# Designing a minibinder against a DUF1918 domain-containing protein

Target sequence: MKASVGDRLIVESPSAGTPRRDGEIVGLHREDGEPPYDVRWSDTGRVSLVFPGPDAHVHHFPEDPGHPGR

Starting binder sequence: GEEDEEDEKKKAFLKYFFEAIAEKYKDSDDEEERKAAKKAKKLLKILDKLSPKSIRKLFSKIQNKLEKRGAIEVEDFADIDFFDELEQ

All structures and effects described here were computed by structure prediction, not measured.

## Candidate 1: I21P

The swap I21P was predicted to be harmful. In the binder's first helix, Ile21 had rested against the target's Phe51, whereas proline met target Leu49 instead, as did the neighbouring Ala20. Farther away, binder Glu73 lost its hold on target Ser48. Proline cannot donate a backbone hydrogen bond, so it may have distorted the helix as well as giving up the Phe51 contact. The starting sequence remained the working design.

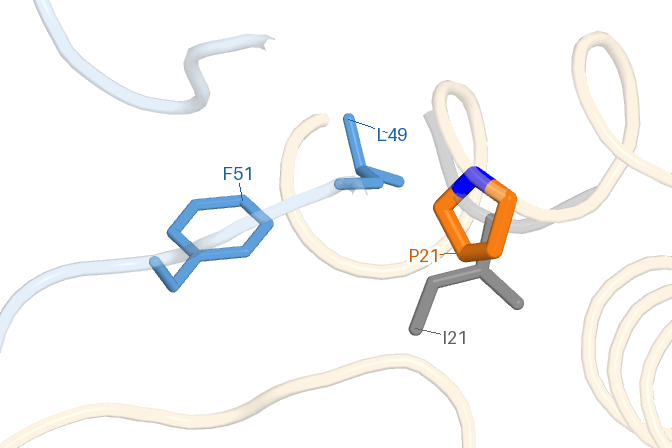
I21P near target Leu49 and Phe51, with the old side chain in gray, the new one in orange and target residues in blue. Each close-up shows one of several predicted models, with close polar atoms joined by dashes; only those that persist from model to model count as bonds in the text.

## Candidate 2: Y16L + Y25F + I72T + V74K

Together, Y16L + Y25F + I72T + V74K were predicted to be very harmful and were dropped. In helix 1, Tyr16 had touched target Arg30, and Tyr25 had hydrogen-bonded to the backbone of target Leu49. Ile72, in a binder loop, had paired backbones with target Phe51, while Val74 in helix 4 only grazed Leu49. The new binder could not be placed reliably on the target, so the loss could not be traced to any one swap.

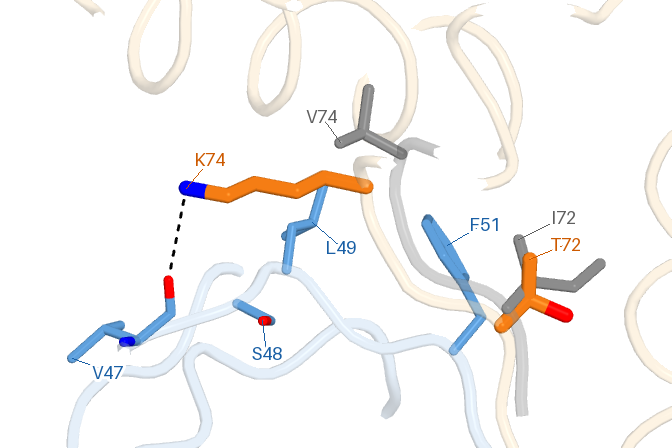
I72T and V74K beside target Val47, Ser48, Leu49 and Phe51.

## Candidate 3: Y16F + A20M + I72P + E73D

The combination Y16F + A20M + I72P + E73D was also predicted to be very harmful, and the working design stood. Binder Glu73 had formed a salt bridge with target Arg21 and hydrogen bonds with target Trp41 and Ser48, which a shorter aspartate might struggle to reach. Proline could have upset the backbone pairing at position 72, and methionine added bulk where Ala20 faced the target. With no dependable model of the complex, these remained guesses.

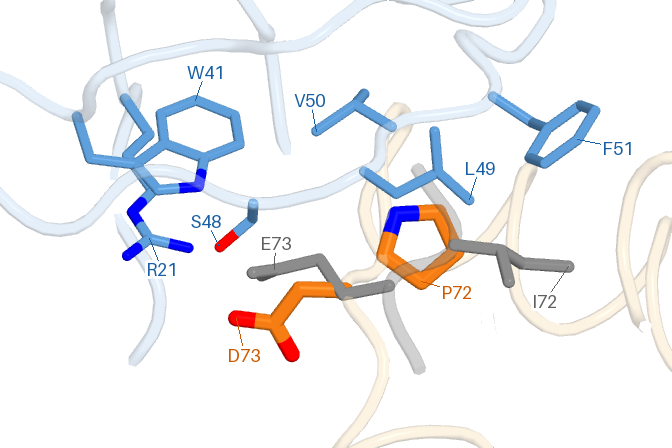
E73D and I72P with target Arg21, Trp41 and the stretch from Ser48 to Phe51.

## Candidate 4: F17M

F17M was predicted to be helpful, and this candidate became the working design. Both the old phenylalanine and the new methionine lay against target Phe51 from helix 1, so the contacts alone did not explain the gain. A flexible hydrophobic chain may simply have fitted around the target's ring more comfortably than a second rigid ring did.

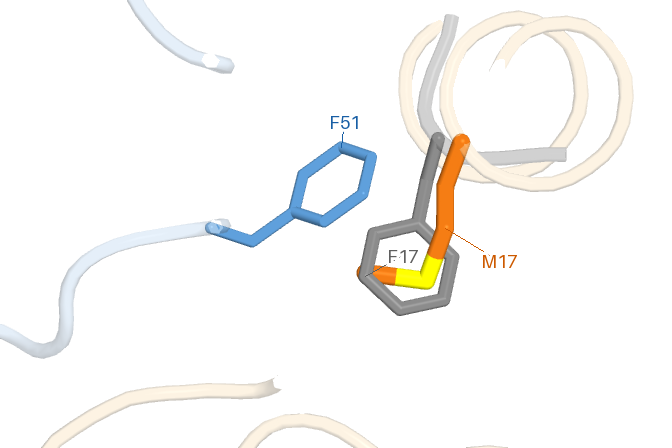
F17M next to target Phe51.

## Candidate 5: Y25F

On its own, Y25F was predicted to be harmful and was not kept. Phenylalanine still leaned on target Leu49, but without the hydroxyl it could not hydrogen-bond to that residue's backbone. Binder Ala71 also slipped off target Val11. The hydroxyl probably helped fix helix 1 against the target's strand, something a greasy contact alone would do less precisely.

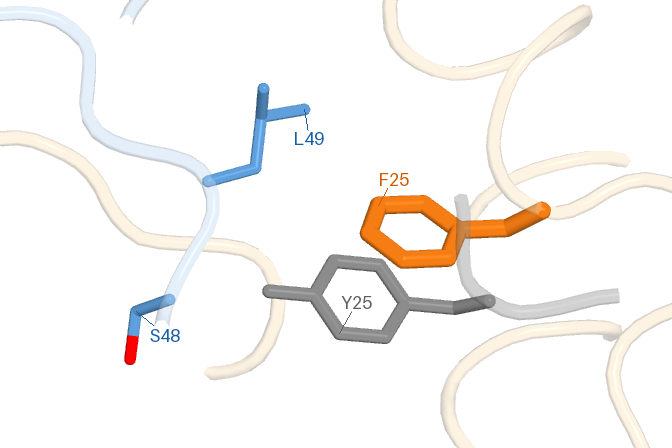
Y25F alongside target Ser48 and Leu49.

## Candidate 6: I21P + L66R + E67P + A71W

The prediction for I21P + L66R + E67P + A71W was that the set would be very harmful, and it was discarded. No trustworthy binding arrangement emerged. The swaps put prolines into helices 1 and 3, a charge where Leu66 had covered target Gly53, and a large ring where little Ala71 had met target Val11. Any of these could have contributed, and I21P had already fared poorly alone.

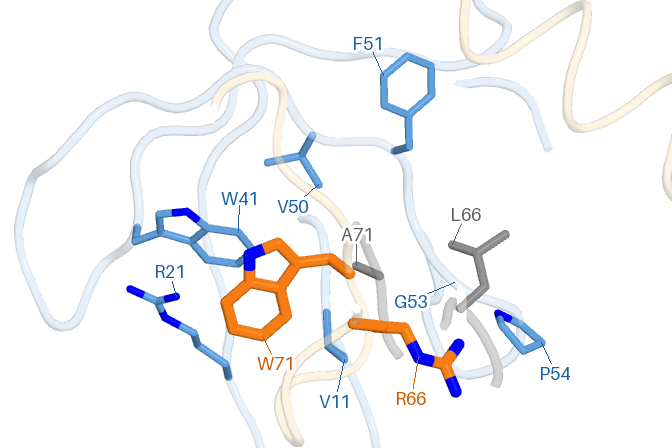
A71W and L66R among target Val11, Arg21, Trp41, Val50, Phe51, Gly53 and Pro54.

## Candidate 7: E67K

E67K was predicted to be harmless, though with no gain, so the working design was unchanged. Glutamate and lysine alike only brushed target Pro14 from helix 3. That a charge reversal mattered so little suggested a position at the rim of the interface.

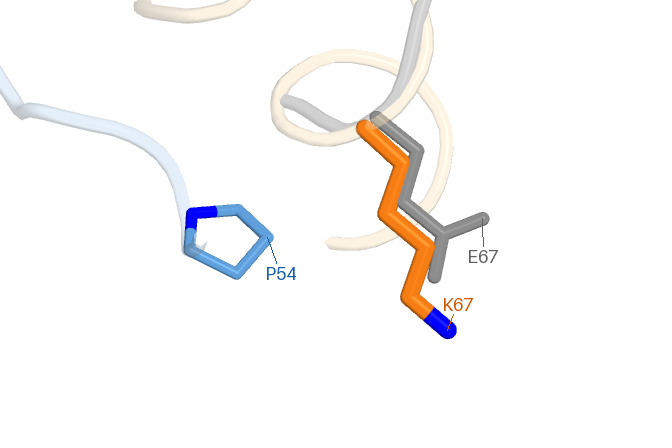
E67K shown with target Pro54.

## Candidate 8: Y25L

The single swap Y25L was predicted to be very harmful, and Tyr25 stayed. Leucine made no lasting contact with the target, losing both the hydrogen bond and the packing at target Leu49. New contacts formed elsewhere, between binder Val74 and Leu49 and between binder Phe77 and target Phe51, but did not compensate. Taken with Y25F, this suggested that both the ring's reach and its hydroxyl mattered.

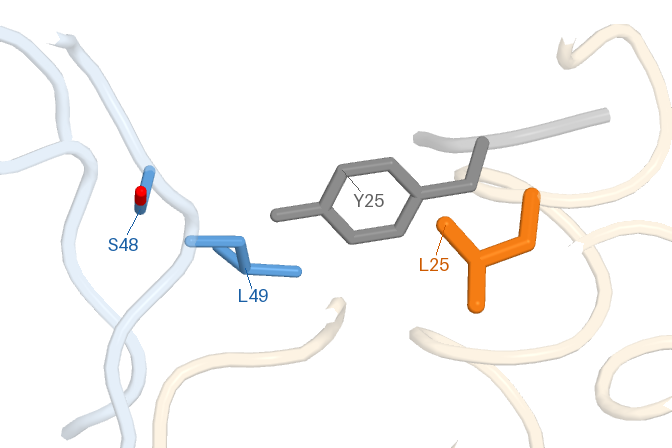
Y25L alongside target Ser48 and Leu49.

## Candidate 9: I21L + K24W + E73R + V74A

Combining I21L + K24W + E73R + V74A was predicted to be very harmful, and none was retained. Binder Lys24 in helix 1 had formed a salt bridge with target Asp38, which tryptophan cannot do. Arginine at 73 put a positive charge where glutamate had paired with target Arg21. Losing both salt bridges was a plausible cause, but the modelled complex was too uncertain to confirm it or to clear the two milder swaps.

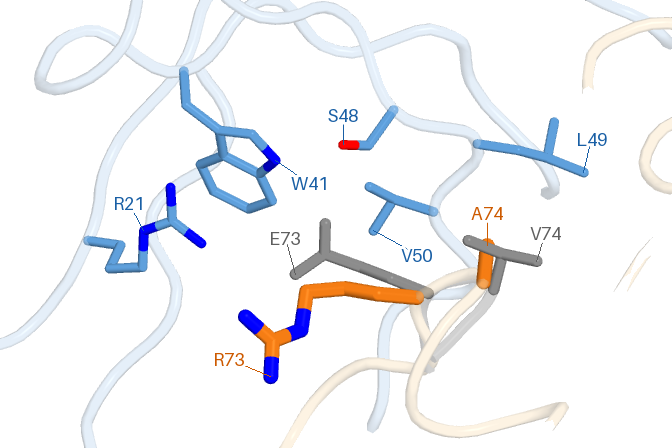
E73R and V74A with target Arg21, Trp41, Ser48, Leu49 and Val50.

## Candidate 10: I21M + I72F

The pair I21M + I72F was predicted to be harmless but no improvement, and was not adopted. Met21 reached target Leu49 as well as Phe51, where isoleucine had met only Phe51. Phe72 preserved the backbone hydrogen bond to Phe51. Binder Phe13 and Leu66 also came against Phe51, and binder Glu67 against target Pro54. The added contacts brought no net benefit, perhaps because one swap offset the other.

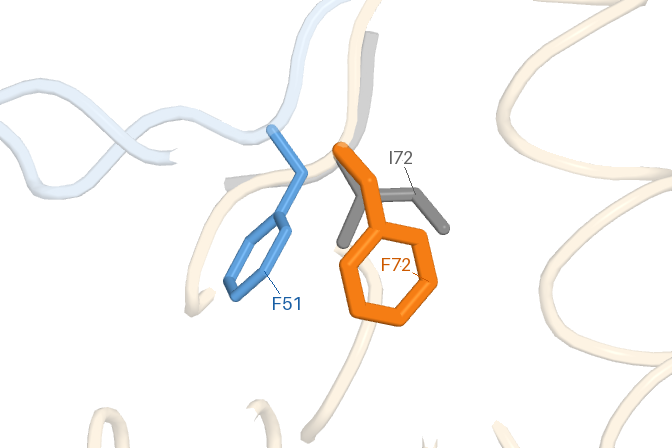
I72F next to target Phe51.

## Candidate 11: Y16F + A20V + Y25E + L66Y

As a group, Y16F + A20V + Y25E + L66Y were predicted to be harmful and were set aside. Phe16 kept the tyrosine's contacts with target Arg30 and Pro36. Val20 pressed on target His29, Pro36, Leu49 and Phe51, and Tyr66 spread along the target loop from Phe51 to Pro54. Glu25, however, lost touch with the target, and binder Arg69 drew near the like-charged target Arg21. Given the earlier swaps at position 25, losing the tyrosine was the likeliest cause, though it was not isolated here.

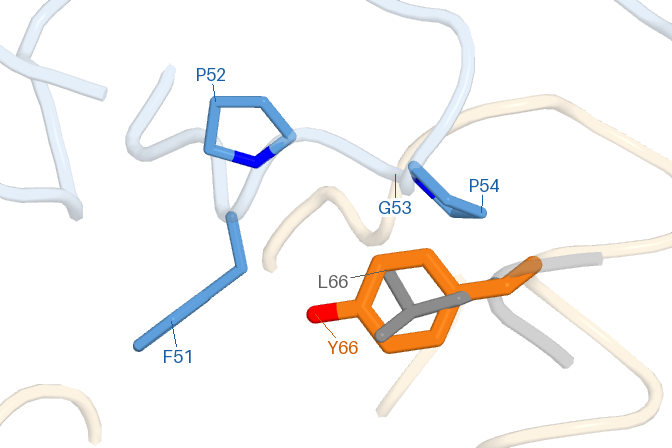
L66Y along target Phe51, Pro52, Gly53 and Pro54.

## Candidate 12: F13Y + I21M + E31P + E67K

The set F13Y + I21M + E31P + E67K was predicted to be helpful, and all four swaps entered the working design. In helix 1, Tyr13 reached target Phe51 where phenylalanine had made no consistent contact, and Met21 again spanned target Leu49 and Phe51. Position 31 in helix 2 stayed clear of the target, Lys67 remained peripheral, and binder Ala71 loosened from target Val11. Fuller burial of Leu49 and Phe51 was a reasonable explanation, but no single swap could take the credit.

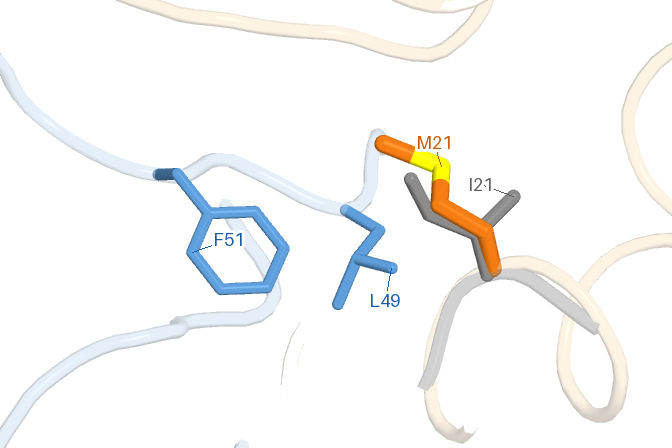
I21M with target Leu49 and Phe51.

## Candidate 13: E2S + A71S + E73G + D84K

E2S + A71S + E73G + D84K was predicted to be very harmful, leaving the working design as it was. Binder positions 2 and 84 made no stable target contact before or after, and Ser71 actually settled against target Val11 and Pro52. Gly73, though, merely skimmed target Leu49, giving up the salt bridge to Arg21 and the hydrogen bonds to Trp41 and Ser48. The loss of that polar network probably dominated, and glycine may also have made the loop floppier.

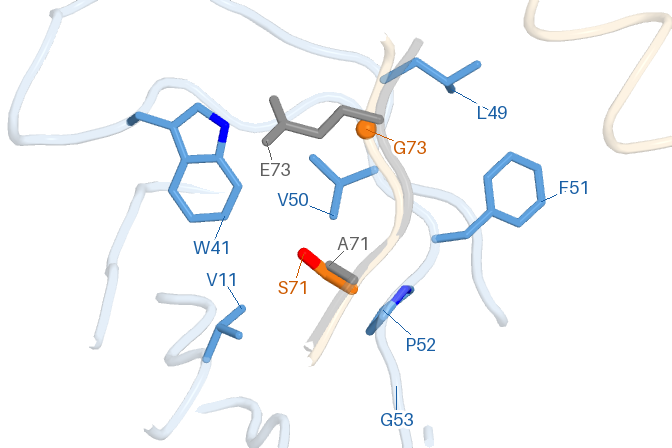
A71S and E73G with target Val11, Trp41 and the stretch from Leu49 to Gly53.

## Candidate 14: I72F

Tried alone, I72F was predicted to be harmful and was not carried forward. The backbone hydrogen bond to target Phe51 survived, and binder Glu73 gained a contact with target Val50, but binder Arg69 moved close to target Arg21. The larger ring may have shifted the loop and brought these positive charges together. That approach had not appeared in candidate 10, so the cost seemed to depend on the surrounding sequence.

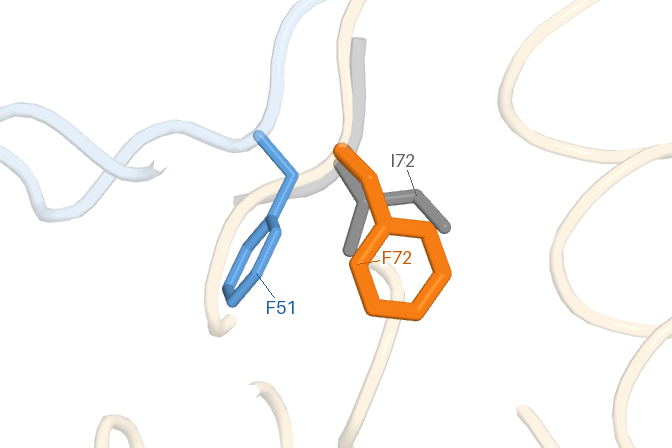
I72F next to target Phe51.

## Candidate 15: Y16T + A71V

The two swaps Y16T + A71V were predicted to be helpful and joined the working design. Threonine exchanged the tyrosine's contact with target Arg30 for one with Phe51. In the binder loop, valine nestled against target Val11, Val50 and Pro52, which alanine had only brushed. A small branched hydrophobe seemed well sized for that nonpolar patch, although the two contributions could not be separated.

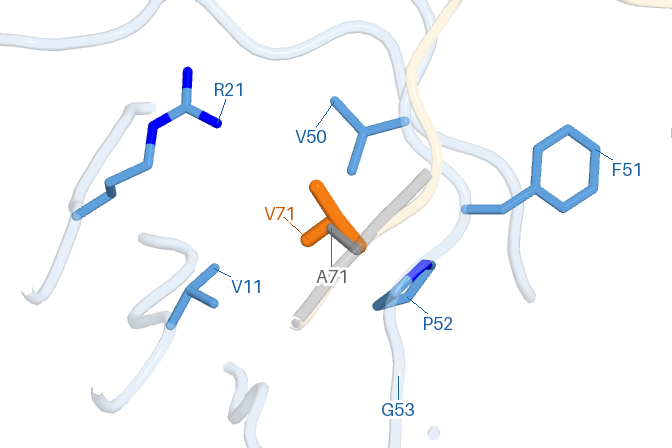
A71V among target Val11, Arg21, Val50, Phe51, Pro52 and Gly53.

## Candidate 16: L44H + I72F

L44H + I72F was predicted to be very harmful, and neither swap was kept. Phe72 retained its backbone bond, but binder Arg69 again approached target Arg21. Binder Ala20 came off target Phe51 and Val71 off target Pro52, despite new contacts from Thr16 to target Pro36 and from Leu66 to Pro52. Position 44 in helix 2 lay off the interface, so any harm from histidine would have been indirect, perhaps through the binder's own fold.

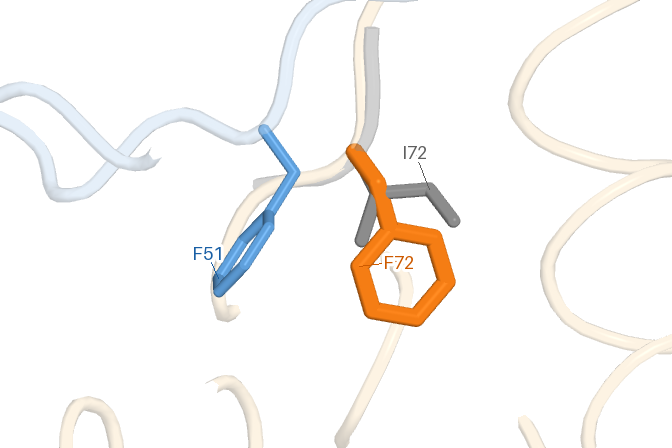
I72F next to target Phe51.

## Candidate 17: M17F + V71A

Restoring two original residues with M17F + V71A was predicted to be very harmful, so the working design held. Ala71 kept target Val11 but lost Val50 and Pro52. Phe17 touched target Pro36, Leu49 and Phe51, yet binder Ala20 and Met21 both lost Phe51, as though the ring had crowded them out. New contacts from binder Tyr13 to target Glu34 and from Thr16 to target His29 did not make up the difference. The result agreed with the earlier gains, without showing which reversal cost more.

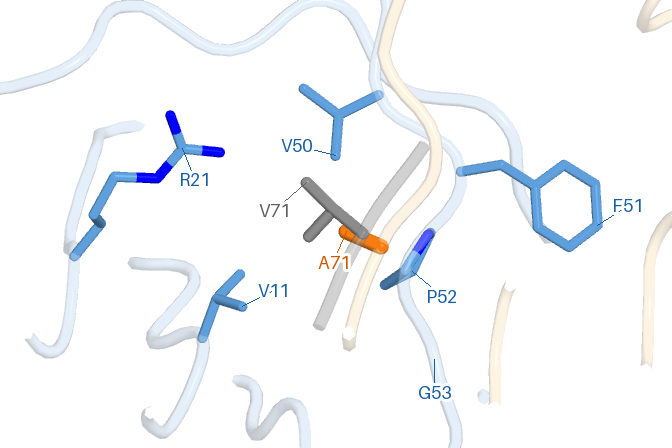
V71A among target Val11, Arg21, Val50, Phe51, Pro52 and Gly53.

## The final design and what the target wants

The best design overall was candidate 15, carrying F13Y + Y16T + F17M + I21M + E31P + E67K + A71V. It was predicted to be far better than the start, with a confidently modelled interface.

Final binder sequence: GEEDEEDEKKKAYLKTMFEAMAEKYKDSDDPEERKAAKKAKKLLKILDKLSPKSIRKLFSKIQNKLKKRGVIEVEDFADIDFFDELEQ

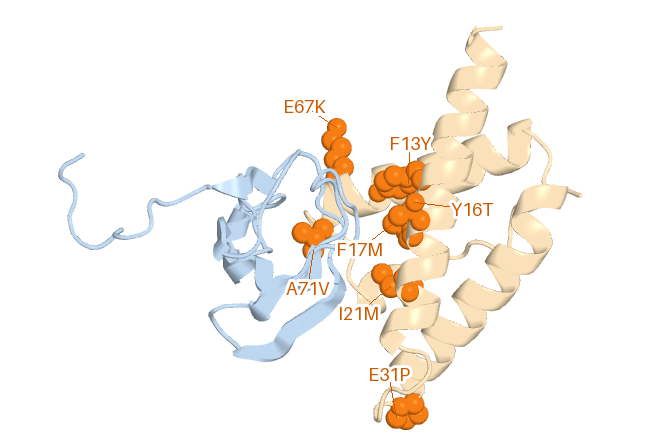
The whole final complex, with the target in pale blue, the binder in pale orange and side chains that differ from the start as orange spheres.

The predictions favored a binder that covered the target's Leu49 and Phe51 with one face of helix 1. Binder Tyr13, Thr16, Met17, Ala20 and Met21 shared that job, with the clearest evidence for a flexible methionine over phenylalanine at 17. Beside them, position 25 needed tyrosine, apparently for both its ring and its hydrogen bond to the Leu49 backbone. Lys24 supplied a positive partner for target Asp38, though it was never tested alone.

On the other side, the favored binder loop paired backbones with the target, Gly70 with Gly53 and Ile72 with Phe51, while Leu66 in helix 3 covered Gly53. Valine suited position 71, against target Val11, Val50 and Pro52. Glutamate at 73 engaged target Arg21, Trp41 and Ser48, and every candidate that replaced it did much worse, albeit always with other swaps present. Position 67 tolerated either charge.

The predictions argued against proline at 21, replacing Tyr25 or Glu73, phenylalanine at 17 or 72, and changes that drew binder Arg69 toward target Arg21. Extra contacts elsewhere did not rescue candidates that gave up the Tyr25 or Glu73 anchors.